# Shaping an antibody against Coil containing protein

Our target is Coil containing protein: MATEIKGESMIKVDLQKAKALAHGVRRAKRTEKFAPLDIKATIPGEAVEAENQRQVIRETDQAAQLLIDDAVDVDELKQTLNSL

We start from this antibody Fv, with each chain numbered sequentially: VH: EVQLVQSGAEVKKPGSSVKVSCKASGGTISRYIISWVRQAPGQGLEWMGAILPFFDWKNYAQKFQGRVTITADESTSTAYMELSSLRSEDTAVYYCARDDSILDKSVYWGQGTLVTVSS VL: NFMLTQPHSVSESPGKTVTISCTRSSGSIDSHSVQWYQQRPGSAPTTVIYEYNKRPSGVPDRFSGSIDSSSNSASLTISGLKTEDEADYYCQSIDYDALVFVFGGGTKLTVL

Predicted starting complex, target first:
């Protein structure tokens, strides 16, 4: 029997939609981190370090993608996004 | 049953700023997308941006980048939209909307706030 | 970025049925949810359909939503038209991947 849900503590969360939203936030954070490094990658003498930093960001983002896919509740989604 | 109550109408001069509030009754705003949408006289609905406090996330429509700031105060269940460098074409009704679709529920709208920009 | 295109206006007689289309310019209409809003003159919008075809509590069942993948469009159908249905209607989609909200241009419904 489905009980009428009232108040936020009783609201059923659609985890699939929450994951889609979390991936959107993940991609937005990645874009923000890449923007200054994309500029530095065009400057001789700074390009190698900028590319190394971009690679760290890619690896962190890929790990976060897997954590979001495997999350079992919204609190895990929040933890993952906070680590970015 | 959510009600979004917005601050009252404002008359502003060009070049100034306006900050509109949107208070959610009967709940929090933390886990919801709060969008800001405006409507100029005789025109359609225009999305300005949104905030999702739970994920510490916000995004703005490109047209408003650099002029709009959207914030939330979870302790008062209130979202804010501030628009700077006002021009006459910013005269519009400004709406907040709480998107509950992530919780498999509807979208709820505030009553609107008229902002008039005139010299 | 995609656009949502609606007819500028539609009209129909009381008791009849009207359908308002909402066509997506790029990407699939199936990939993201579609909402429909009603706005009567001088009033804030209210939601009549969310997630393609779901009705909020209090919205009569004569309001229904559908999608058509072949035309890449969503539709709002209002049967048993009443004079109080005369309003502007907006479709809206959420791109959950980019977190972008897109509104159609709106459709003025006249009930003659």
């Amino acid at each position: 029997m489905a009980t009428e849900i009232k108040g936020e503590s009783m609201i059923k969360v659609d985890l699939q939609k929450a994951k889609a939203l979390a991936h959107g936030v993940r991609r937005a954070k990645r874009t923000e981190k890449f923007a200054p490094l994309d500029i530095k990658a065009t400057i001789p003498g700074e390009a190698v370090e900028a590319e190394n930093q971009r690679q760290v960001i890619r690896e962190t983002d890929q790990a976060a993608q897997l954590l979001i896919d495997d999350a079992v509740d919204v609190d895990e989604l929040k933890q993952t996004l906070n680590s970015l | 049953e959510v009600q979004l109550v917005q601050s009252g109408a404002e008359v502003k001069k060009p070049g100034s700023s306006v900050k509109v509030s949107c208070k959610a009754s009967g709940g929090t705003i933390s886990r919801y997308i709060i969008s800001w949408v405006r409507q100029a006289p005789g025109q359609g609905l225009e999305w300005m941006g949104a905030i999702l406090p739970f994920f510490d996330w916000k995004n703005y429509a490109q047209k408003f980048q650099g002029r709009v700031t959207i914030t939330a105060d979870e302790s008062t269940s209130t979202a804010y939209m501030e628009l700077s460098s006002l021009r006459s074409e910013d005269t519009a009704v400004y709406y907040c909307a709480r998107d509950d679709s992530i919780l498999d529920k509807s979208v709820y709208w505030g009553q609107g706030t008229l902002v008039t920009v005139s010299s | 970025n995609f656009m949502l295109t609606q007819p500028h206006s539609v009209s129909e007689s009381p008791g009849k049925t009207v359908t308002i289309s909402c066509t997506r310019s790029s990407g699939s209409i199936d990939s993201h949810s579609v909402q429909w809003y009603q706005q009567r003159p001088g009033s804030a919008p209210t939601t009549v359909i969310y997630e393609y075809n779901k009705r909020p509590s209090g919205v009569p069942d004569r309001f229904s939503g559908s999608i058509d993948s072949s035309s890449n469009s969503a539709s709002l159908t209002i049967s048993g038209l009443k004079t109080e249905d005369e309003a502007d209607y907006y479709c809206q989609s959420i791109d959950y991947d980019a977190l972008v909200f897109v509104f159609g241009g709106g459709t003025k419904l006249t009930v003659l």

Every structure and every change in binding we discuss is computed by a model, and none is measured.

## 1. Heavy T28Y/F55M/K105E

Heavy F55 sits among target L21, A22, V25, L77, K78 and L81, while heavy T28 and K105 graze target E8 and I11. Predicted affinity falls, and the complex cannot be placed confidently. Losing the ring from that largely hydrophobic patch is a plausible cause, though three things change at once.

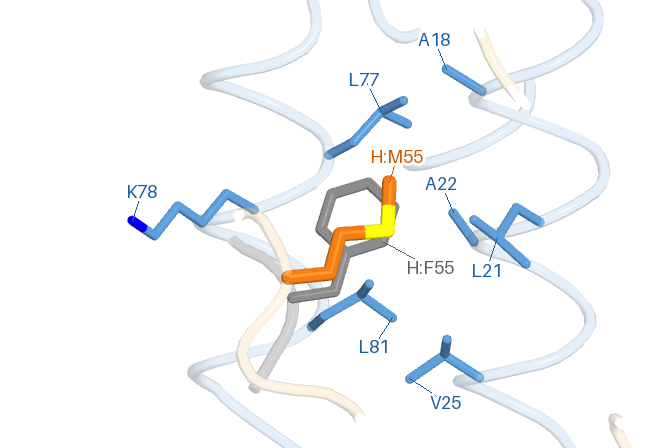
Heavy F55M, with the old side chain gray, the new one orange, and target residues including L21, L77 and L81 blue. Each close-up shows one of several predicted models, with close polar atoms joined by dashes; only those that persist from model to model count as bonds in the text.

## 2. Heavy T28Y/I33V and light L99N

Alongside the same replacement near target E8, we change heavy I33, which rests on target L21, and light L99, which covers target G24 and V25. Again predicted affinity falls. We have no reliable structure, but shortening one hydrophobic contact and making another polar may both cost something.

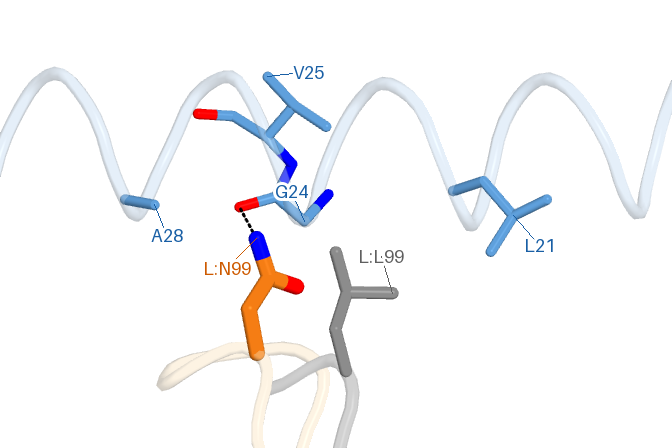
Light L99N beside target L21, G24, V25 and A28.

## 3. Heavy W57V and light E51D

Heavy W57 lies against target V25, and light E51 forms a salt bridge with target K17. Predicted affinity holds about level, so the starting antibody remains the current lead. Valine still reaches V25 and aspartate keeps the bridge, although near target D14's like charge. Preserving both roles may explain the tolerance.

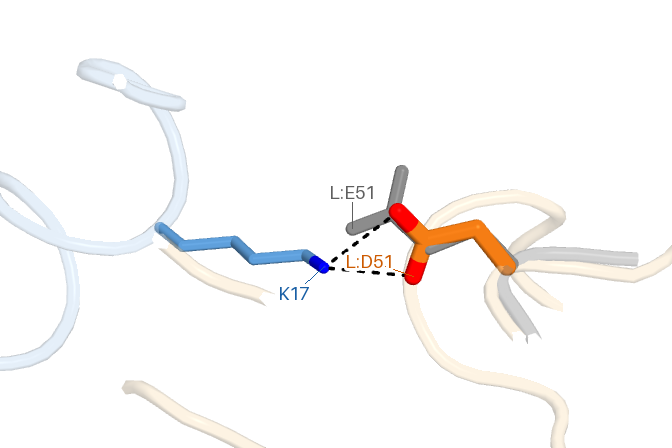
Light E51D with target K17, the old binder laid onto the new pose.

## 4. Heavy F55W/L103F

Now we enlarge heavy F55, in its hydrophobic patch, and heavy L103, which touches target I11 and V13. The result is a fall in predicted affinity, with an uncertain pose. Either larger side chain could be crowding its site.

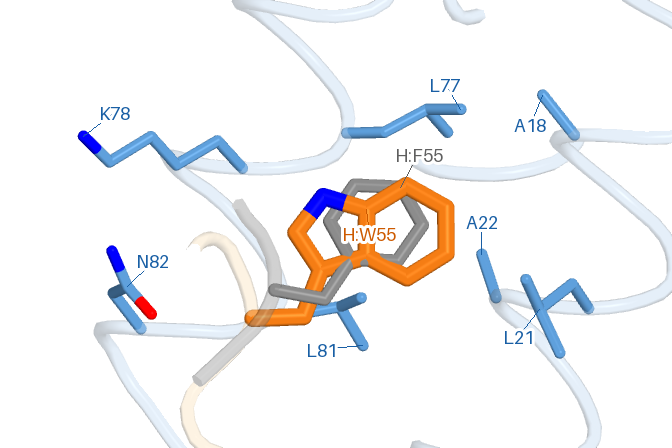
Heavy F55W among target residues including L21, K78 and L81.

## 5. Light I94F/Y96F

Let's turn to CDR-L3, where I94 has no steady contact and Y96 only brushes target A20, G24 and R27. Predicted affinity rises sharply, and this design becomes the current lead.

Light F94 now meets target K17 and L21, and light F96 meets target Q16, K17 and A20. The antibody shifts, bringing heavy I33 onto target K17 and heavy W57 onto target L21, while giving up hydrogen bonds to target E8 and D14. Remember that lysine has a long hydrocarbon stem. Burying it and the neighbouring helix surface under rings probably helps, though we cannot divide the credit.

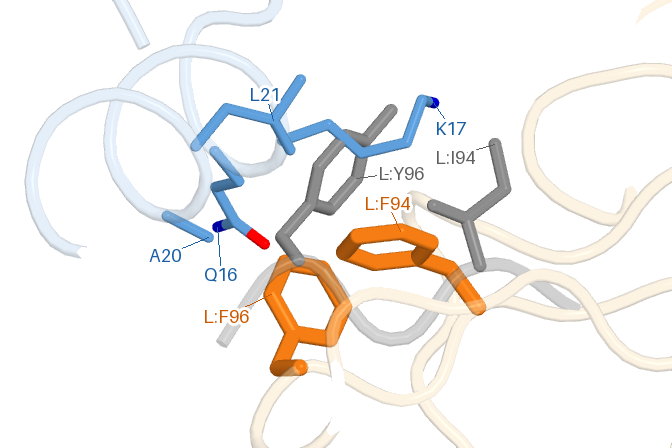
Light I94F/Y96F with target Q16, K17, A20 and L21, the old binder laid onto the new pose.

## 6. Heavy W57I and light Q35Y

Heavy W57 now spans target L21 and V25, and light Q35 just reaches target K17. Predicted affinity falls steeply, and no dependable pose emerges. Valine was tolerated at heavy 57 earlier, so perhaps tryptophan matters more since the shift, or perhaps the tyrosine fits poorly.

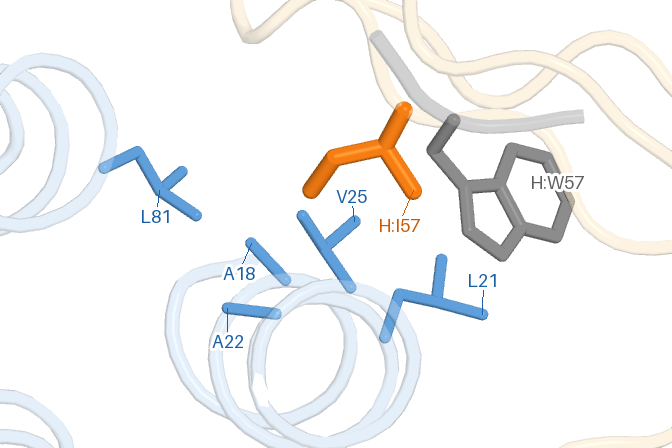
Heavy W57I near target residues including L21 and V25.

## 7. Heavy W57L and light F94D

Both old rings touch target L21, and light F94 also lies along target K17. We get a large fall in predicted affinity, without a trustworthy structure. You might expect aspartate to suit a lysine, but here it probably trades useful packing for a charge beside hydrophobic surface.

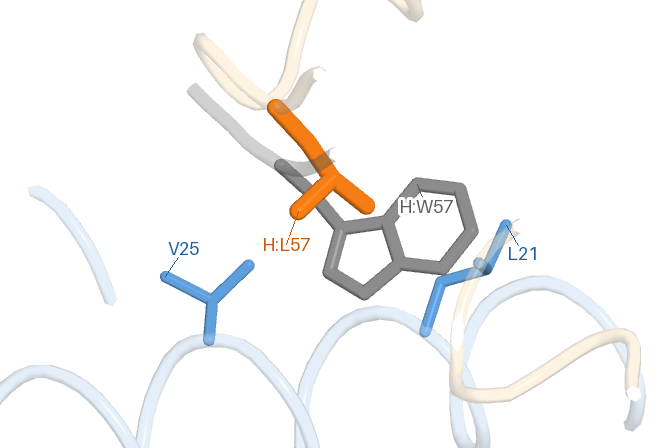
Heavy W57L with target L21 and V25.

## 8. Heavy I33T/F54W

Heavy I33 contacts target K17 and L21, while heavy F54 contacts target V74 and K78. Predicted affinity falls a long way. Tryptophan keeps the old contacts and adds target D75, but threonine hardly reaches L21, and heavy L52 loses it too. That points toward poorer coverage of L21, without clearing the tryptophan.

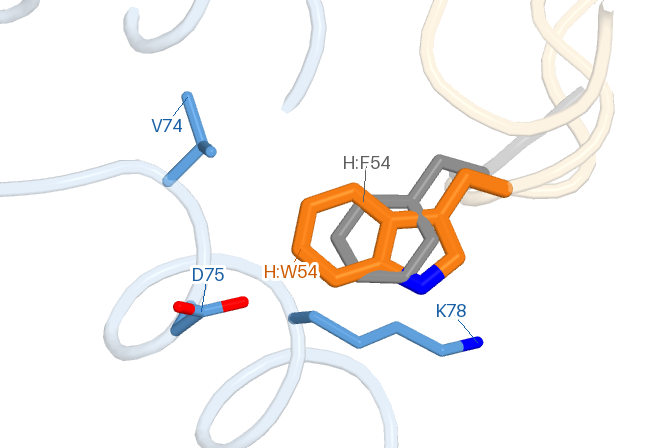
Heavy F54W with target V74, D75 and K78.

## 9. Heavy R31K and light D30T/F94L

Heavy R31 forms a salt bridge with target D75, light D30 skims target Q16, and light F94 covers target K17 and L21. Predicted affinity falls sharply. None of the new residues holds a steady contact, and the pose shifts, with light E51 taking over from heavy D99 as K17's salt-bridge partner. The lost ring and lost arginine bridge may both contribute.

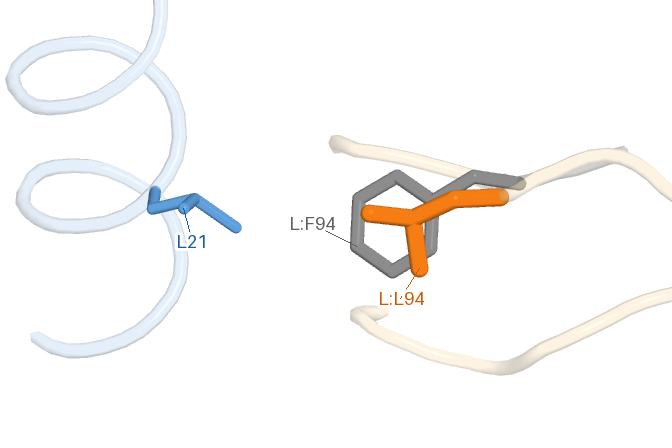
Light F94L with target L21, the old binder laid onto the new pose.

## 10. Heavy W57F and light F94I

Here we put a smaller ring over target L21 and V25, and return light 94, on target K17 and L21, to isoleucine. The fall in predicted affinity is large. Heavy F57 keeps its contacts and adds target G24, whereas light I94 disengages and the pose shifts. Losing light F94 looks the likelier cause.

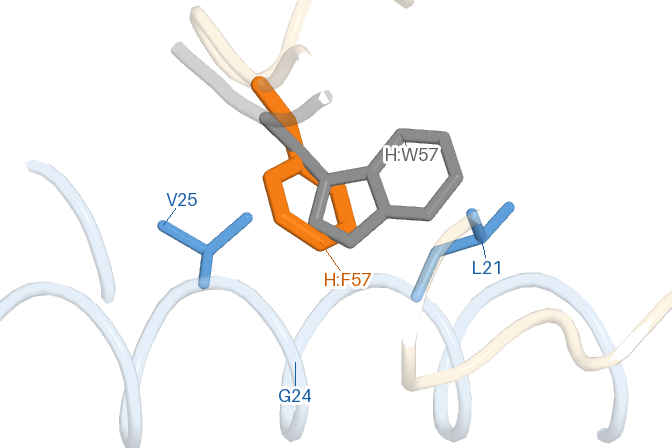
Heavy W57F with target L21, G24 and V25.

## 11. Heavy F54L/D56G/D104S

Heavy F54 leans on target V74 and K78, and neither aspartate has a steady contact. Predicted affinity is essentially unchanged, and we keep the current lead. Leucine loses V74 but retains the packing and backbone hydrogen bond with K78, suggesting that this ring is dispensable.

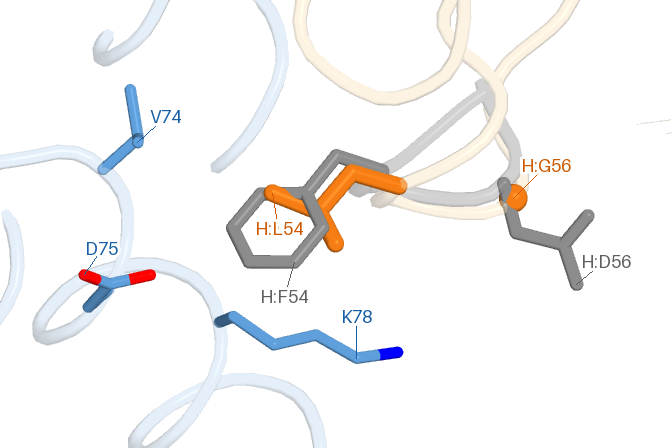
Heavy F54L/D56G with target V74, D75 and K78.

## 12. Heavy K105W and light H32R/F96K

Heavy K105 touches target V13 and hydrogen-bonds to target K12's backbone. Light H32 meets target Q16, and light F96 covers target Q16, K17 and A20. Predicted affinity falls. Light R32 gains a salt bridge to target D14, but the other new residues scarcely touch the target, and those losses apparently outweigh it.

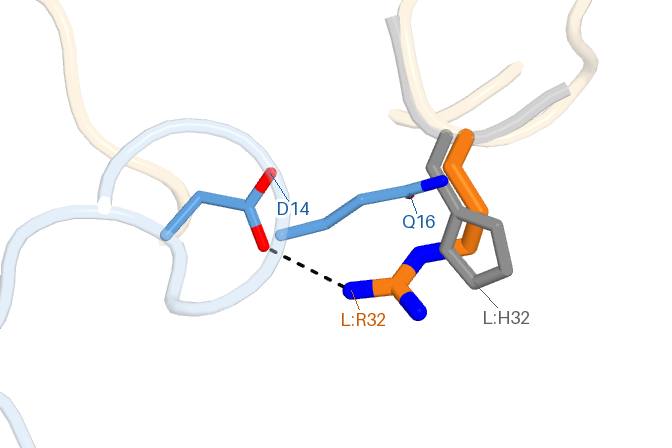
Light H32R with target D14 and Q16, the old binder laid onto the new pose.

## 13. Heavy L52I/W57M

Both of these CDR-H2 residues rest on target L21, with W57 also on target V25. Predicted affinity falls heavily. The pose is unresolved, so we can only suspect that hydrophobicity needs the appropriate shape here.

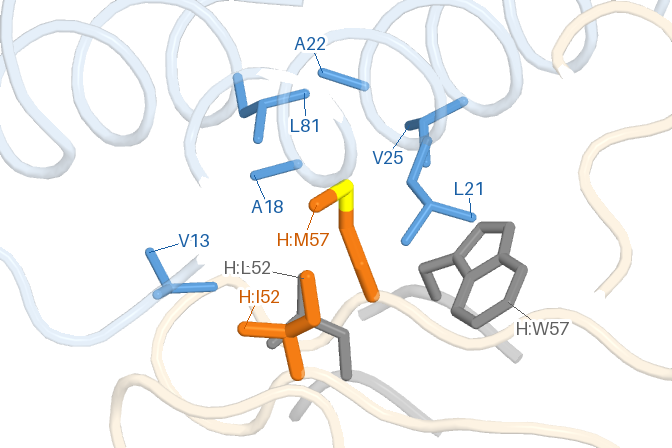
Heavy L52I/W57M near target residues including A18, L21 and V25.

## 14. Heavy S101I/D104S and light F101Y

In CDR-H3, S101 lightly brushes target K12, V13, D14 and K17, and D104 has no steady partner. Light F101 lies against target K17. Predicted affinity rises, and all three replacements enter the current lead.

Heavy I101 nestles against target A18 and V74 and makes a backbone-to-backbone hydrogen bond with A18. Heavy D100 and L103 gain contacts with K17, although light Y101 largely leaves it. The isoleucine, bridging two helical stretches, is the likeliest contributor, but it is never tested alone.

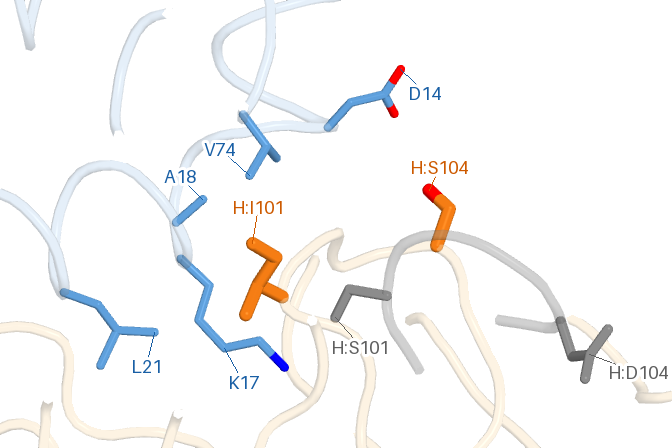
Heavy S101I/D104S near target K17, A18 and V74, the old binder laid onto the new pose.

## 15. Heavy D99E/I102V and light Y52N

Heavy D99 pairs with target K17, heavy I102 grazes target D14 and L15, and light Y52 has no steady contact. Predicted affinity stays about the same, so the current lead stands. Glutamate keeps the salt bridge and valine engages target V13, D14 and L15, but hydrogen bonds from heavy D100 and I101 disappear. Gains and losses seem to cancel.

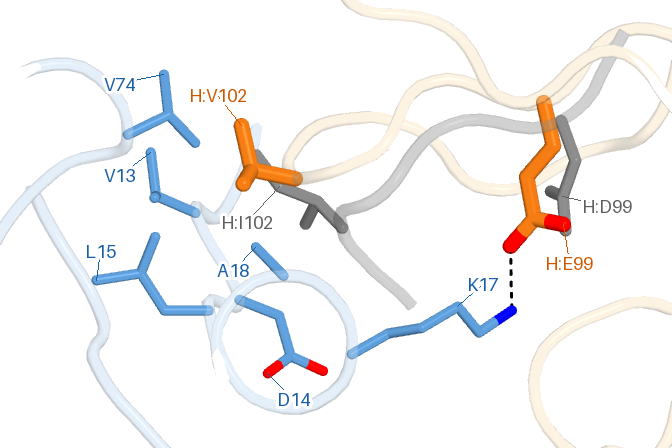
Heavy D99E/I102V near target V13, D14, L15 and K17, the old binder laid onto the new pose.

## What this target wants

Our best is design 14, combining heavy S101I/D104S with light I94F/Y96F/F101Y. Its modelled interface is confident, and its predicted affinity is far above the start.

Here is its sequence: VH: EVQLVQSGAEVKKPGSSVKVSCKASGGTISRYIISWVRQAPGQGLEWMGAILPFFDWKNYAQKFQGRVTITADESTSTAYMELSSLRSEDTAVYYCARDDIILSKSVYWGQGTLVTVSS VL: NFMLTQPHSVSESPGKTVTISCTRSSGSIDSHSVQWYQQRPGSAPTTVIYEYNKRPSGVPDRFSGSIDSSSNSASLTISGLKTEDEADYYCQSFDFDALVYVFGGGTKLTVL

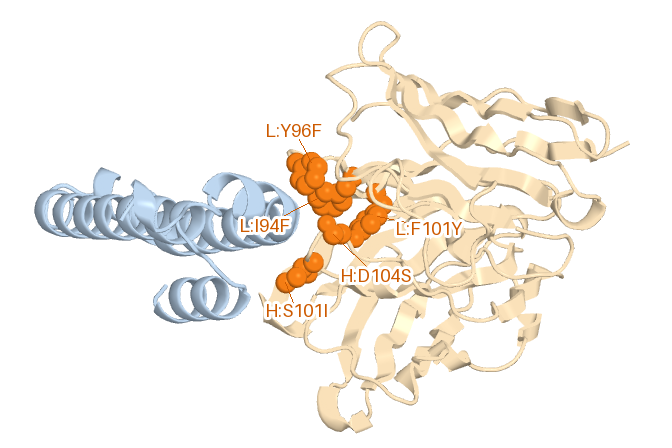
The final complex, with the target pale blue, the binder pale orange and side chains that differ from the start as orange spheres.

The predictions favor covering the target helix around K17 and L21 with well-fitted hydrophobic side chains: phenylalanines at light 94 and 96, isoleucine at heavy 33 and, once those rings are present, tryptophan at heavy 57. They also favor heavy F55 and I101 reaching from that helix to the target's V74 to L81 stretch. Around this core, heavy R31 pairs with target D75, an acid of either length at heavy 99 pairs with target K17, and heavy 54 accepts phenylalanine or leucine.

Since replacements always come in groups, these preferences are inferences. With that caution, the predictions argue against removing the light-chain rings at 94 and 96, resizing heavy F55, shrinking heavy I33, or exchanging hydrophobic packing for a charge.